Interviewer: The target is a bacterial DUF503 domain-containing protein: MRVNCSGNPGVKNKKRKIENRMLLGICTINLYFPDSHSLKDKRSIIKSIKLRIRNNFNVSVSEINNYDLWKNTTLGIACIGNEKRYLNGVLNEVIKFIENQNKLQVINFKTTIL

The starting design is an antibody Fv, numbered sequentially along each chain: VH: QVQLQESGPGLVKPSETLSLTCTVSGFSISRYLLHWVRQAPGKGLEWLGVILDAEDTYYNTPFTSRLTISVDTSKNQFSLKLSSVTAADTAVYYCARAKSTYLDHWGQGTLVTVSS VL: EIVLTQSPDFQSVTPKEKVTITCRASQSDDNPIHWYQQKPDQSPKLLIKHTTKLMSGIPSRFSGSGSGTDFTLTINSLEAEDAATYYCQQYDGHLMTFGQGTKLEIK

Co-folded model of the target and the binder:
């Protein structure tokens, strides 16, 4: 994800509205892998998905639960920003990206902005 | 072409078990999350539950003791059983599929009436 | 548990008018919502996913917006075939929740 949204260089007063606010967007997403028949199969799919997420988005991603299940996992996704609308946008794009992967289904997810 | 079709008895007696089957075509049920939703006459939509495979189901809280959702992958079908029914369970019952948190295809629905 | 409250419950509208339907979540959960259209005697049809994304084949007069607890479905220049009941939907944890519905009738 392109982090530097410097925008138009001619807009010199935009930063004066930036306060020292830090918001944390988190998403916990539960995935199901219908074609996985072993922990090896699942780990391979998850490794690929995590790499693609990191390559396309400026977020942290990690498997956070259900390591021992053959067909399920829980991923945690986090990003930092200063506006809820921005963070929701990023997390929604990550969720849509995950939905477009052919080897999984999204069981549910929960997004929280702190 | 993706299709889902509900089937089963339209009339069920109080205290008995409501049993419905959803037959699908145009996709494999093993590739999708499979849902049941109902709608009482003149009322809104009420989610009942979802099944991923024979061992993974999630039910809406009021139904956890009465509802069973199951799959038969060899017939490309999934089913609903709701025990101990009352008049409050009279509704149109829909099956639906999902790849994520929204229901992208729905069956046409079947009315089940609970009456003596 | 999240309750989705739609407004209005019912609206009689004239063709070509702009119509706005709101959906409010009882708690801020930061999750997106989805919109469904249900025409009389038909099953629901997914209209918009992830708050703003129109499903394939849905006319561009439909749009969605919102975040946090407040979401809207807008029909720009209503047509007669848009007479239906509209539902918002969200997933809260493992529970799927629907709003109570908004019925639009054409005058």
């Amino acid at each position: 994800m392109r982090v530097n949204c410097s925008g138009n260089p001619g807009v010199k007063n935009k930063k004066r509205k930036i306060e020292n606010r830090m918001l944390l967007g988190i998403c916990t997403i539960n995935l199901y892998f219908p074609d996985s028949h072993s922990l090896k199969d699942k780990r391979s799919i998850i490794k690929s998905i995590k790499l693609r997420i990191r390559n396309n988005f400026n977020v942290s991603v990690s498997e956070i639960n259900n390591y021992d299940l053959w067909k399920n996992t829980t991923l945690g996704i986090a990003c930092i920003g200063n506006e809820k609308r921005y963070l929701n946008g990023v997390l929604n794009e990550v969720i849509k990206f995950i939905e477009n992967q052919n080897k999984l289904q999204v069981i549910n997810f929960k997004t929280t902005i702190l | 072409q993706v299709q889902l079709q509900e089937s089963g008895p339209g009339l069920v007696k109080p205290s008995e078990t409501l049993s419905l089957t959803c037959t699908v075509s145009g996709f494999s049920i093993s590739r999708y999350l499979l849902h049941w939703v109902r709608q009482a006459p003149g009322k809104g939509l009420e989610w009942l539950g979802v099944i991923l495979d024979a061992e993974d189901t999630y039910y809406n809280t009021p139904f956890t003791s009465r509802l069973t959702i199951s799959v038969d992958t060899s017939k490309n079908q999934f089913s609903l059983k709701l025990s101990s029914v009352t008049a409050a369970d009279t509704a149109v019952y829909y099956c639906a599929r999902a790849k994520s948190t929204y229901l992208d295809h729905w069956g046409q629905g079947t009315l089940v009436t609970v009456s003596s | 548990e999240i309750v989705l409250t739609q407004s209005p419950d019912f609206q009689s509208v004239t063709p070509k008018e702009k119509v706005t339907i709101t959906c409010r979540a009882s708690q801020s959960d930061d999750n997106p919502i989805h919109w469904y259209q249900q025409k009389p005697d038909q099953s629901p049809k997914l209209l918009i996913k992830h708050t703003t994304k129109l499903m394939s084949g849905i006319p561009s007069r439909f749009s969605g917006s919102g975040s946090g607890t407040d979401f809207t479905l807008t029909i720009n220049s209503l047509e007669a075939e848009d007479a239906a009941t509209y539902y918002c939907q969200q997933y809260d944890g493992h529970l799927m929740t629907f709003g109570q519905g908004t019925k639009l009738e054409i005058k």

How does it sit on the target?

Designer: The structures and binding effects here, however plausible, are computed rather than measured. VH CDR-H3 lies against target Glu99, Val106 and Phe109. On one side, VH Arg31 forms a salt bridge with target Asp35, and VH Leu52 rests on target Tyr32 and Ile107. On the other, VL CDR-L1 and CDR-L3 follow the target strand from Asn108 to Ile113, while VL His50 meets the target helix at Lys96 and Glu99.

Interviewer: What happens in the first trial, VL p.Asp30Glu?

Designer: Predicted binding is essentially unchanged, so the starting design remains the current lead. Aspartate touches target Thr111, Thr112 and Ile113 and hydrogen-bonds to the Ile113 backbone. The longer glutamate gives up that bond and the Thr112 contact, but forms a salt bridge with target Lys84 and a hydrogen bond with Asn88. The exchange seems roughly even.

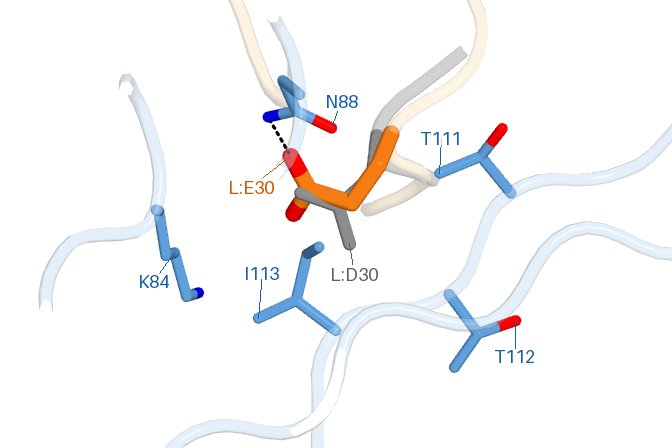
VL p.Asp30Glu is shown with the old side chain gray, the new one orange, and target Lys84, Asn88 and Thr111 to Ile113 blue. The close-ups each come from a single predicted structure, whose polar contacts are dashed; the description keeps to bonds found in a majority of the models.

Interviewer: And VH p.Arg31Gln/VL p.Pro32Leu/VL p.Gly93Pro?

Designer: The calculation strongly disfavors it and yields no reliable pose. Glutamine lacks the charge that pairs VH Arg31 with target Asp35. VL Pro32 normally rests against target Asn92 and Phe109, and proline at VL 93 could disturb glycine's backbone hydrogen bond to target Asn108. Any of these might contribute.

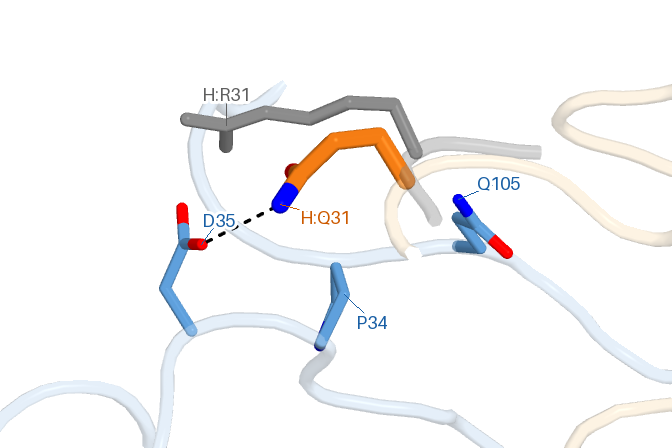
VH p.Arg31Gln is shown with target Pro34, Asp35 and Gln105.

Interviewer: What about VH p.Leu52Pro/VL p.Asp30Asn/VL p.Asn31Ala?

Designer: This is predicted to weaken binding greatly, and the antibody cannot be placed with confidence. Alanine cannot reproduce an asparagine side chain's hydrogen bonding, which puts the link from VL Asn31 to the target Thr111 backbone at risk. VL 30 also loses its charge, and proline may distort CDR-H2 beside target Tyr32 and Ile107.

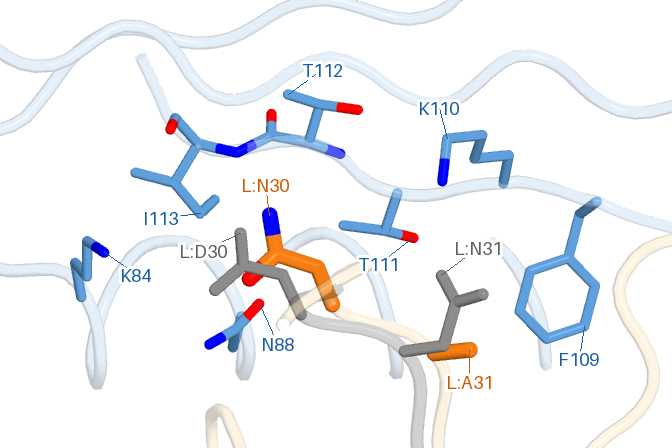
VL p.Asp30Asn/VL p.Asn31Ala is laid onto the earlier design's pose, near target Lys84, Asn88 and Phe109 to Ile113.

Interviewer: How does VL p.Tyr91Leu fare?

Designer: It is predicted to strengthen binding greatly and becomes the current lead. Both tyrosine and leucine lie against target Asn108, so the contacts do not explain the gain. Leucine may simply fit better beside this strand.

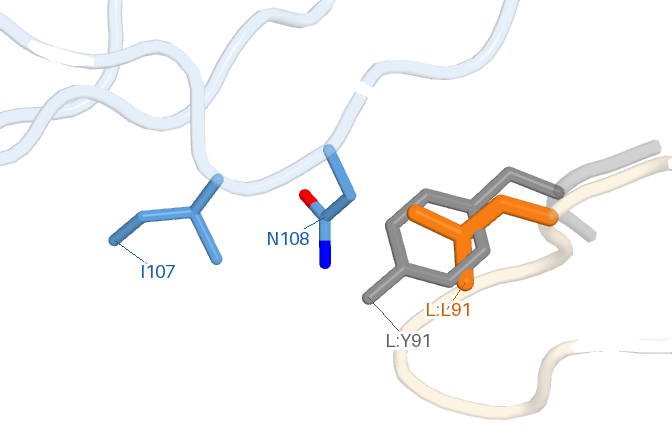
VL p.Tyr91Leu appears beside target Ile107 and Asn108.

Interviewer: What does VH p.Ser100Tyr do?

Designer: The modelled interaction gets much weaker, with no dependable pose. This CDR-H3 serine hydrogen-bonds to target Glu99 and nestles against Glu99 and Val106. An aromatic ring is probably too large for that spot between helix and strand.

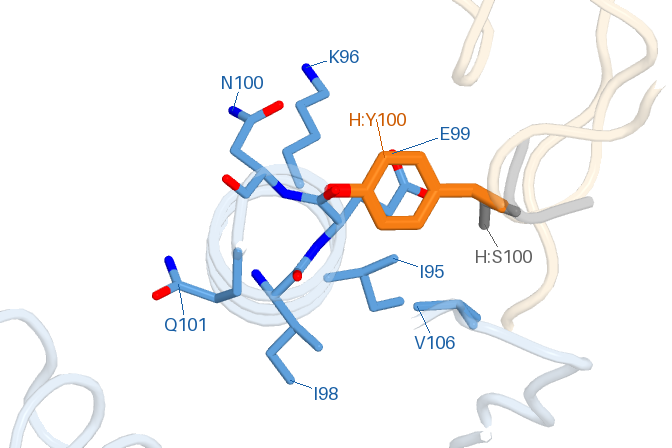
VH p.Ser100Tyr is laid onto the earlier design's pose, with target residues including Ile95, Glu99 and Val106.

Interviewer: And VH p.Ser100Ile, at the same position?

Designer: It too is predicted to diminish binding sharply, leaving the pose uncertain. Isoleucine is branched and has no hydroxyl to offer target Glu99. Together with tyrosine, it suggests that the site needs a small side chain, ideally a hydrogen-bond donor.

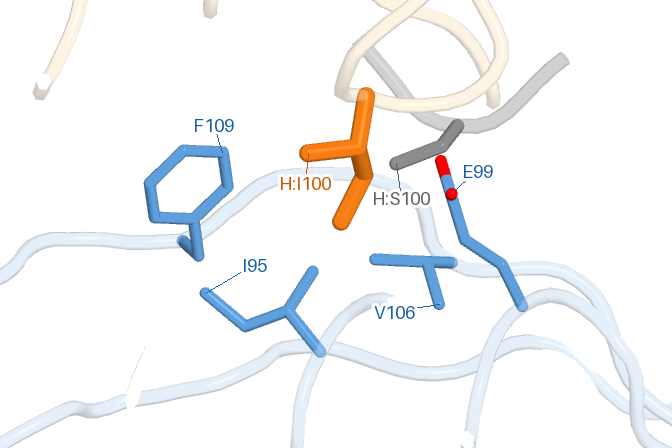
VH p.Ser100Ile is shown among target Ile95, Glu99, Val106 and Phe109.

Interviewer: What comes of VL p.Asp29Glu/VL p.Asp30Pro/VL p.Asn31Ile?

Designer: The calculation disfavors it. In the current lead, VL Asp30 has a salt bridge to target Lys84 and a hydrogen bond to the Ile113 backbone, whereas proline only touches target Thr111. Isoleucine at VL 31 loses the bond to the Thr111 backbone, and VL 29 grazes target Lys110 either way. Losing CDR-L1's polar links is the likely cost.

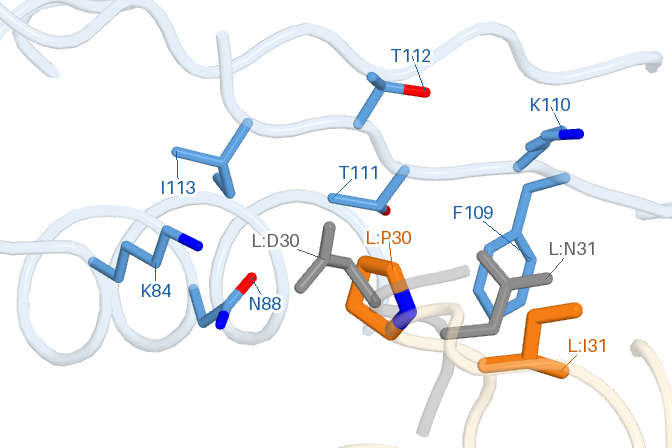
VL p.Asp30Pro/VL p.Asn31Ile appears with target Lys84, Asn88 and Phe109 to Ile113.

Interviewer: How about VL p.Leu91Lys?

Designer: It is predicted to weaken binding. Leucine's packing against target Asn108 gives way to a hydrogen bond with the target Ile107 backbone. VL His94 gains contact with Ile107, but VL Asp30 loses its salt bridge to target Lys84. The new bond may not repay those losses and the cost of bringing a charge into the interface.

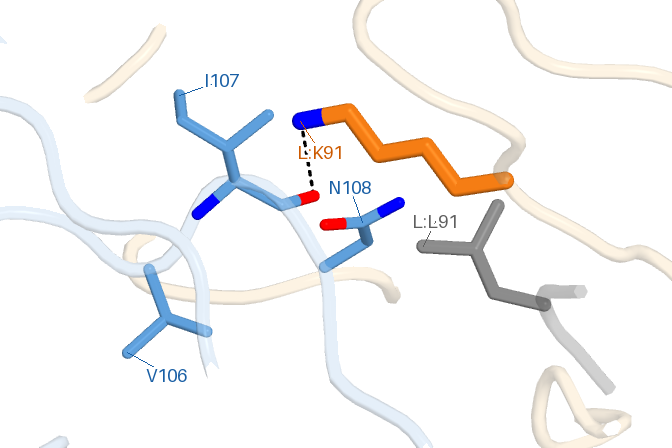
VL p.Leu91Lys is drawn beside target Val106, Ile107 and Asn108.

Interviewer: What is the effect of VH p.Leu52Val?

Designer: The modelled interaction is about as strong as before, and the current lead keeps leucine. The shorter valine still touches target Tyr32 but no longer reaches Ile107, and VH Lys99 loses its bond to the target Glu99 backbone. Those lost contacts appear dispensable here.

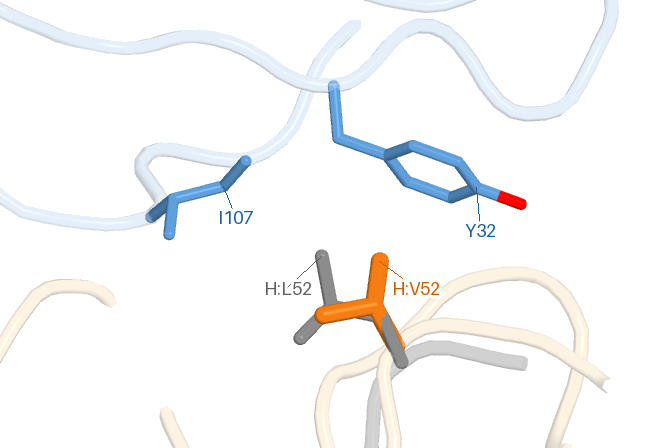
VH p.Leu52Val is shown with target Tyr32 and Ile107.

Interviewer: And the trial of VH p.Tyr32Lys/VH p.Ser100Asp/VL p.Asp92Glu?

Designer: It is heavily disfavored by the calculation, and no trustworthy pose emerges. Aspartate at VH 100 would put a negative charge where serine bonds to target Glu99, so repulsion is plausible. However, the VH Tyr32 ring that rests on target Gln105 also goes, so the cause is not isolated. VL Asp92 has no stable target contact to lose.

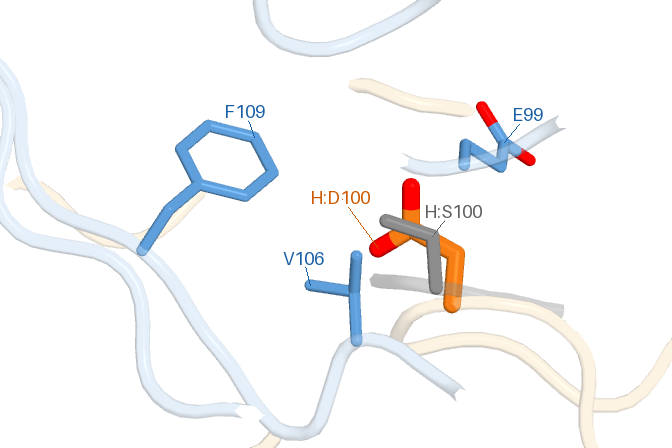
VH p.Ser100Asp appears with target Glu99, Val106 and Phe109.

Interviewer: What about VH p.Leu52Pro/VL p.Ile33Val/VL p.Leu91Lys?

Designer: The modelled interaction gets far weaker, and the pose moves. Proline keeps target Tyr32 but loses Ile107, lysine again trades Asn108 packing for a bond to the Ile107 backbone, and VL 33 makes no lasting target contact in either form. VL Asp30, Asn31 and His50 lose their links to target Lys84, the Thr111 backbone and Lys96, respectively, suggesting that the disturbance spreads across VL.

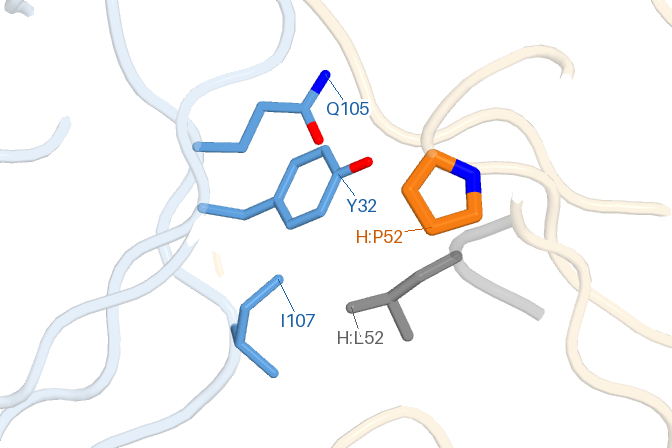
VH p.Leu52Pro is drawn with target Tyr32, Gln105 and Ile107.

Interviewer: How does VH p.Asp53Glu/VL p.Ser28Tyr/VL p.Asp29Gly turn out?

Designer: It is predicted to diminish binding. VH 53 goes from brushing target Tyr32 to hydrogen-bonding with it, VL Tyr28 bonds to target Lys84 where serine has no regular partner, and VL His94 gains a bond to target Asn108. Glycine gives up only a faint contact with target Lys110. These contacts do not account for the decline, though glycine might loosen CDR-L1.

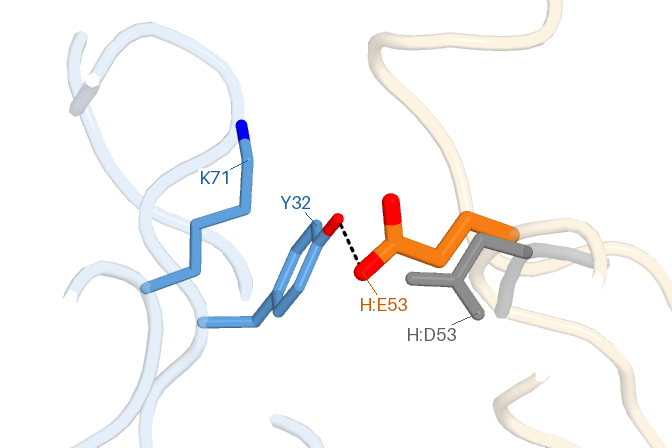
VH p.Asp53Glu is shown near target Tyr32 and Lys71.

Interviewer: What does VL p.Lys53Asp do?

Designer: It is predicted to boost binding greatly and joins VL Leu91 in the current lead. The CDR-L2 lysine only skims Lys96 on the target helix, placing like charges close together. Aspartate forms a salt bridge with it instead. Turning repulsion into attraction probably explains the gain, even though VH Lys99 loses its bond to the target Glu99 backbone.

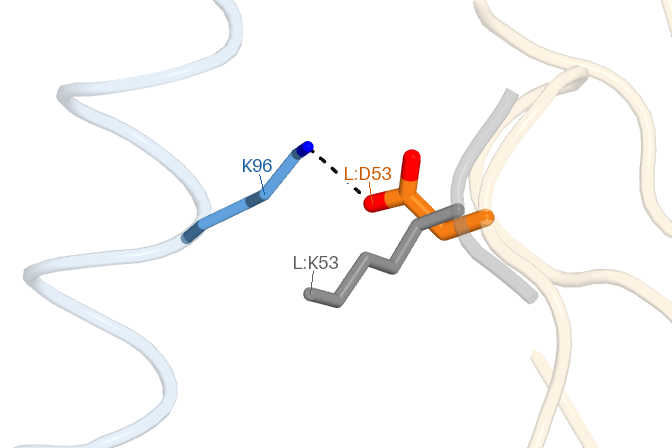
VL p.Lys53Asp appears beside target Lys96.

Interviewer: And VL p.Asn31Gln?

Designer: Predicted binding holds about level, so the current lead stands. Asparagine here bonds to the target backbone at Phe109 and Thr111. Glutamine retains only the Phe109 link, while VH Lys99 regains its bond to the target Glu99 backbone. Either amide seems to suit this strand.

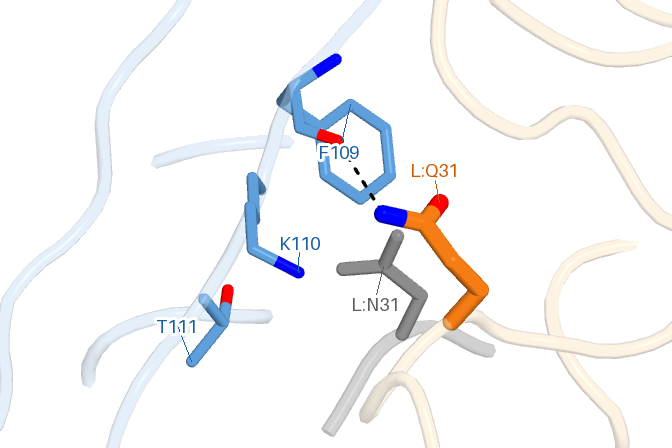
VL p.Asn31Gln is drawn along target Phe109, Lys110 and Thr111.

Interviewer: What happens with VL p.Leu91His?

Designer: The modelled interaction gets weaker. Histidine keeps the contact with target Asn108, touches Phe109 and bonds to its backbone, and VH Lys99 gains bonds to the target backbone. But VH Tyr32, Leu33 and Ser100 lose their packing against target Gln105, Ile107 and Val106, respectively. That loss may outweigh the added bonds in this setting.

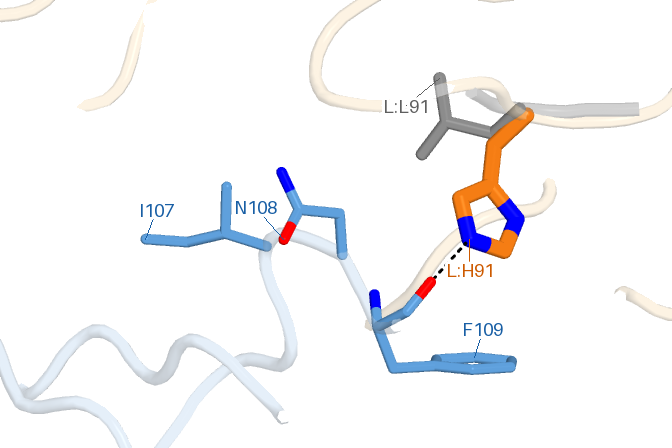
VL p.Leu91His is shown with target Ile107, Asn108 and Phe109.

Interviewer: How about VH p.Asp56Asn/VL p.Asn31Gln/VL p.Leu91His?

Designer: The calculation favors it, and it becomes the current lead. VH Asp56 has no persistent target contact, whereas asparagine rests on target Tyr32 and hydrogen-bonds to Asn72. VL Gln31 preserves the bonds to the target Phe109 and Thr111 backbone, and VL His91 again adds packing and a bond at Phe109. VH Asp53 now engages target Tyr32, and VH Leu33 moves from target Ile107 to Gln105, where VH Tyr32 loses its packing.

Alone, the VL 31 mutation is neutral and the VL 91 mutation is disfavored. The VH mutation is not tried alone, so the gain belongs to the combination.

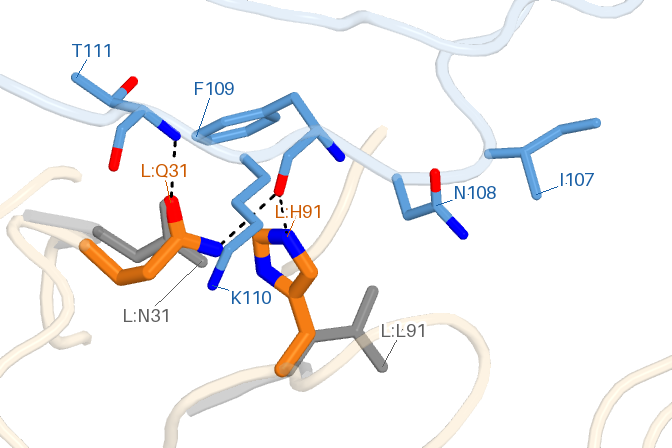
VL p.Asn31Gln/VL p.Leu91His appears along target Ile107 to Thr111.

Interviewer: What about VH p.Tyr32His?

Designer: The calculation shows no clear preference, so tyrosine stays. Either ring merely grazes target Gln105. VH Arg31 gains contact with target Pro34 and VH Lys99 bonds to target Asn100, while VH Leu33 and Asp53 lose packing and VH Asn56 loses its bond to target Asn72. The rearrangements appear to balance.

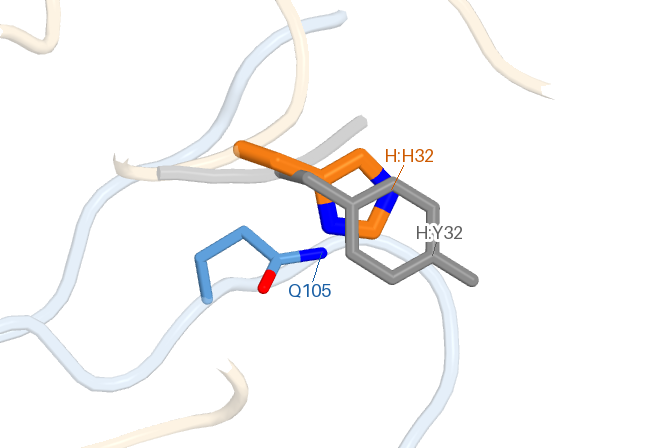
VH p.Tyr32His is drawn beside target Gln105.

Interviewer: Which design ranks highest overall?

Designer: The one carrying VH p.Asp56Asn/VL p.Asn31Gln/VL p.Lys53Asp/VL p.Tyr91His. It is predicted to bind far more strongly than the start, with a confidently modelled interface. Its sequence is: VH: QVQLQESGPGLVKPSETLSLTCTVSGFSISRYLLHWVRQAPGKGLEWLGVILDAENTYYNTPFTSRLTISVDTSKNQFSLKLSSVTAADTAVYYCARAKSTYLDHWGQGTLVTVSS VL: EIVLTQSPDFQSVTPKEKVTITCRASQSDDQPIHWYQQKPDQSPKLLIKHTTDLMSGIPSRFSGSGSGTDFTLTINSLEAEDAATYYCQQHDGHLMTFGQGTKLEIK

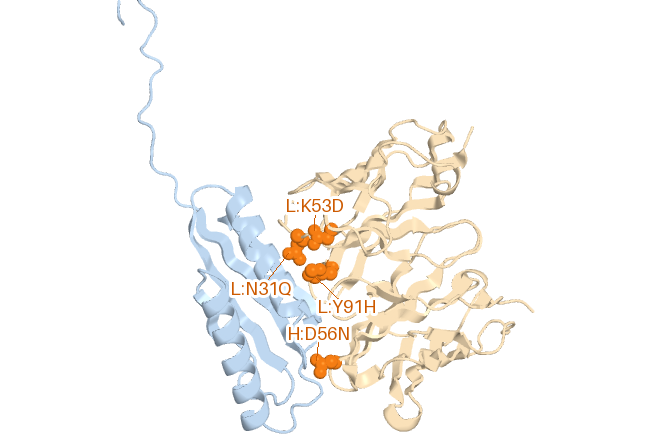
The whole final complex shows the target in pale blue and the binder in pale orange, with side chains that differ from the start as orange spheres.

Interviewer: So what does this target want from a binder?

Designer: At the target helix, the predictions favor complementary charge: aspartate at VL 53 opposite target Lys96, and an acidic residue at VL 30 near target Lys84. Target Glu99 takes hydrogen bonds from VH Ser100, VH Tyr102 and VL His50, and the small serine is preferred over every replacement tried.

Along the target strand, they favor an amide at VL 31 to bond with the backbone. At VL 91, beside target Asn108, leucine outranks tyrosine, lysine and histidine as a lone change, and histidine comes out ahead only alongside VH Asn56 and VL Gln31. Near target Tyr32, either leucine or valine serves at VH 52. VH Arg31 pairs with target Asp35, though its contribution is not isolated.

The predictions argue against bulk at VH 100 and lysine at VL 53 or VL 91. Less certainly, since these come only in combinations, they also argue against an acid at VH 100 and new prolines in the contacting loops. Extra hydrogen bonds alone do not ensure stronger predicted binding, so each needs weighing against the packing and charge pairs it displaces.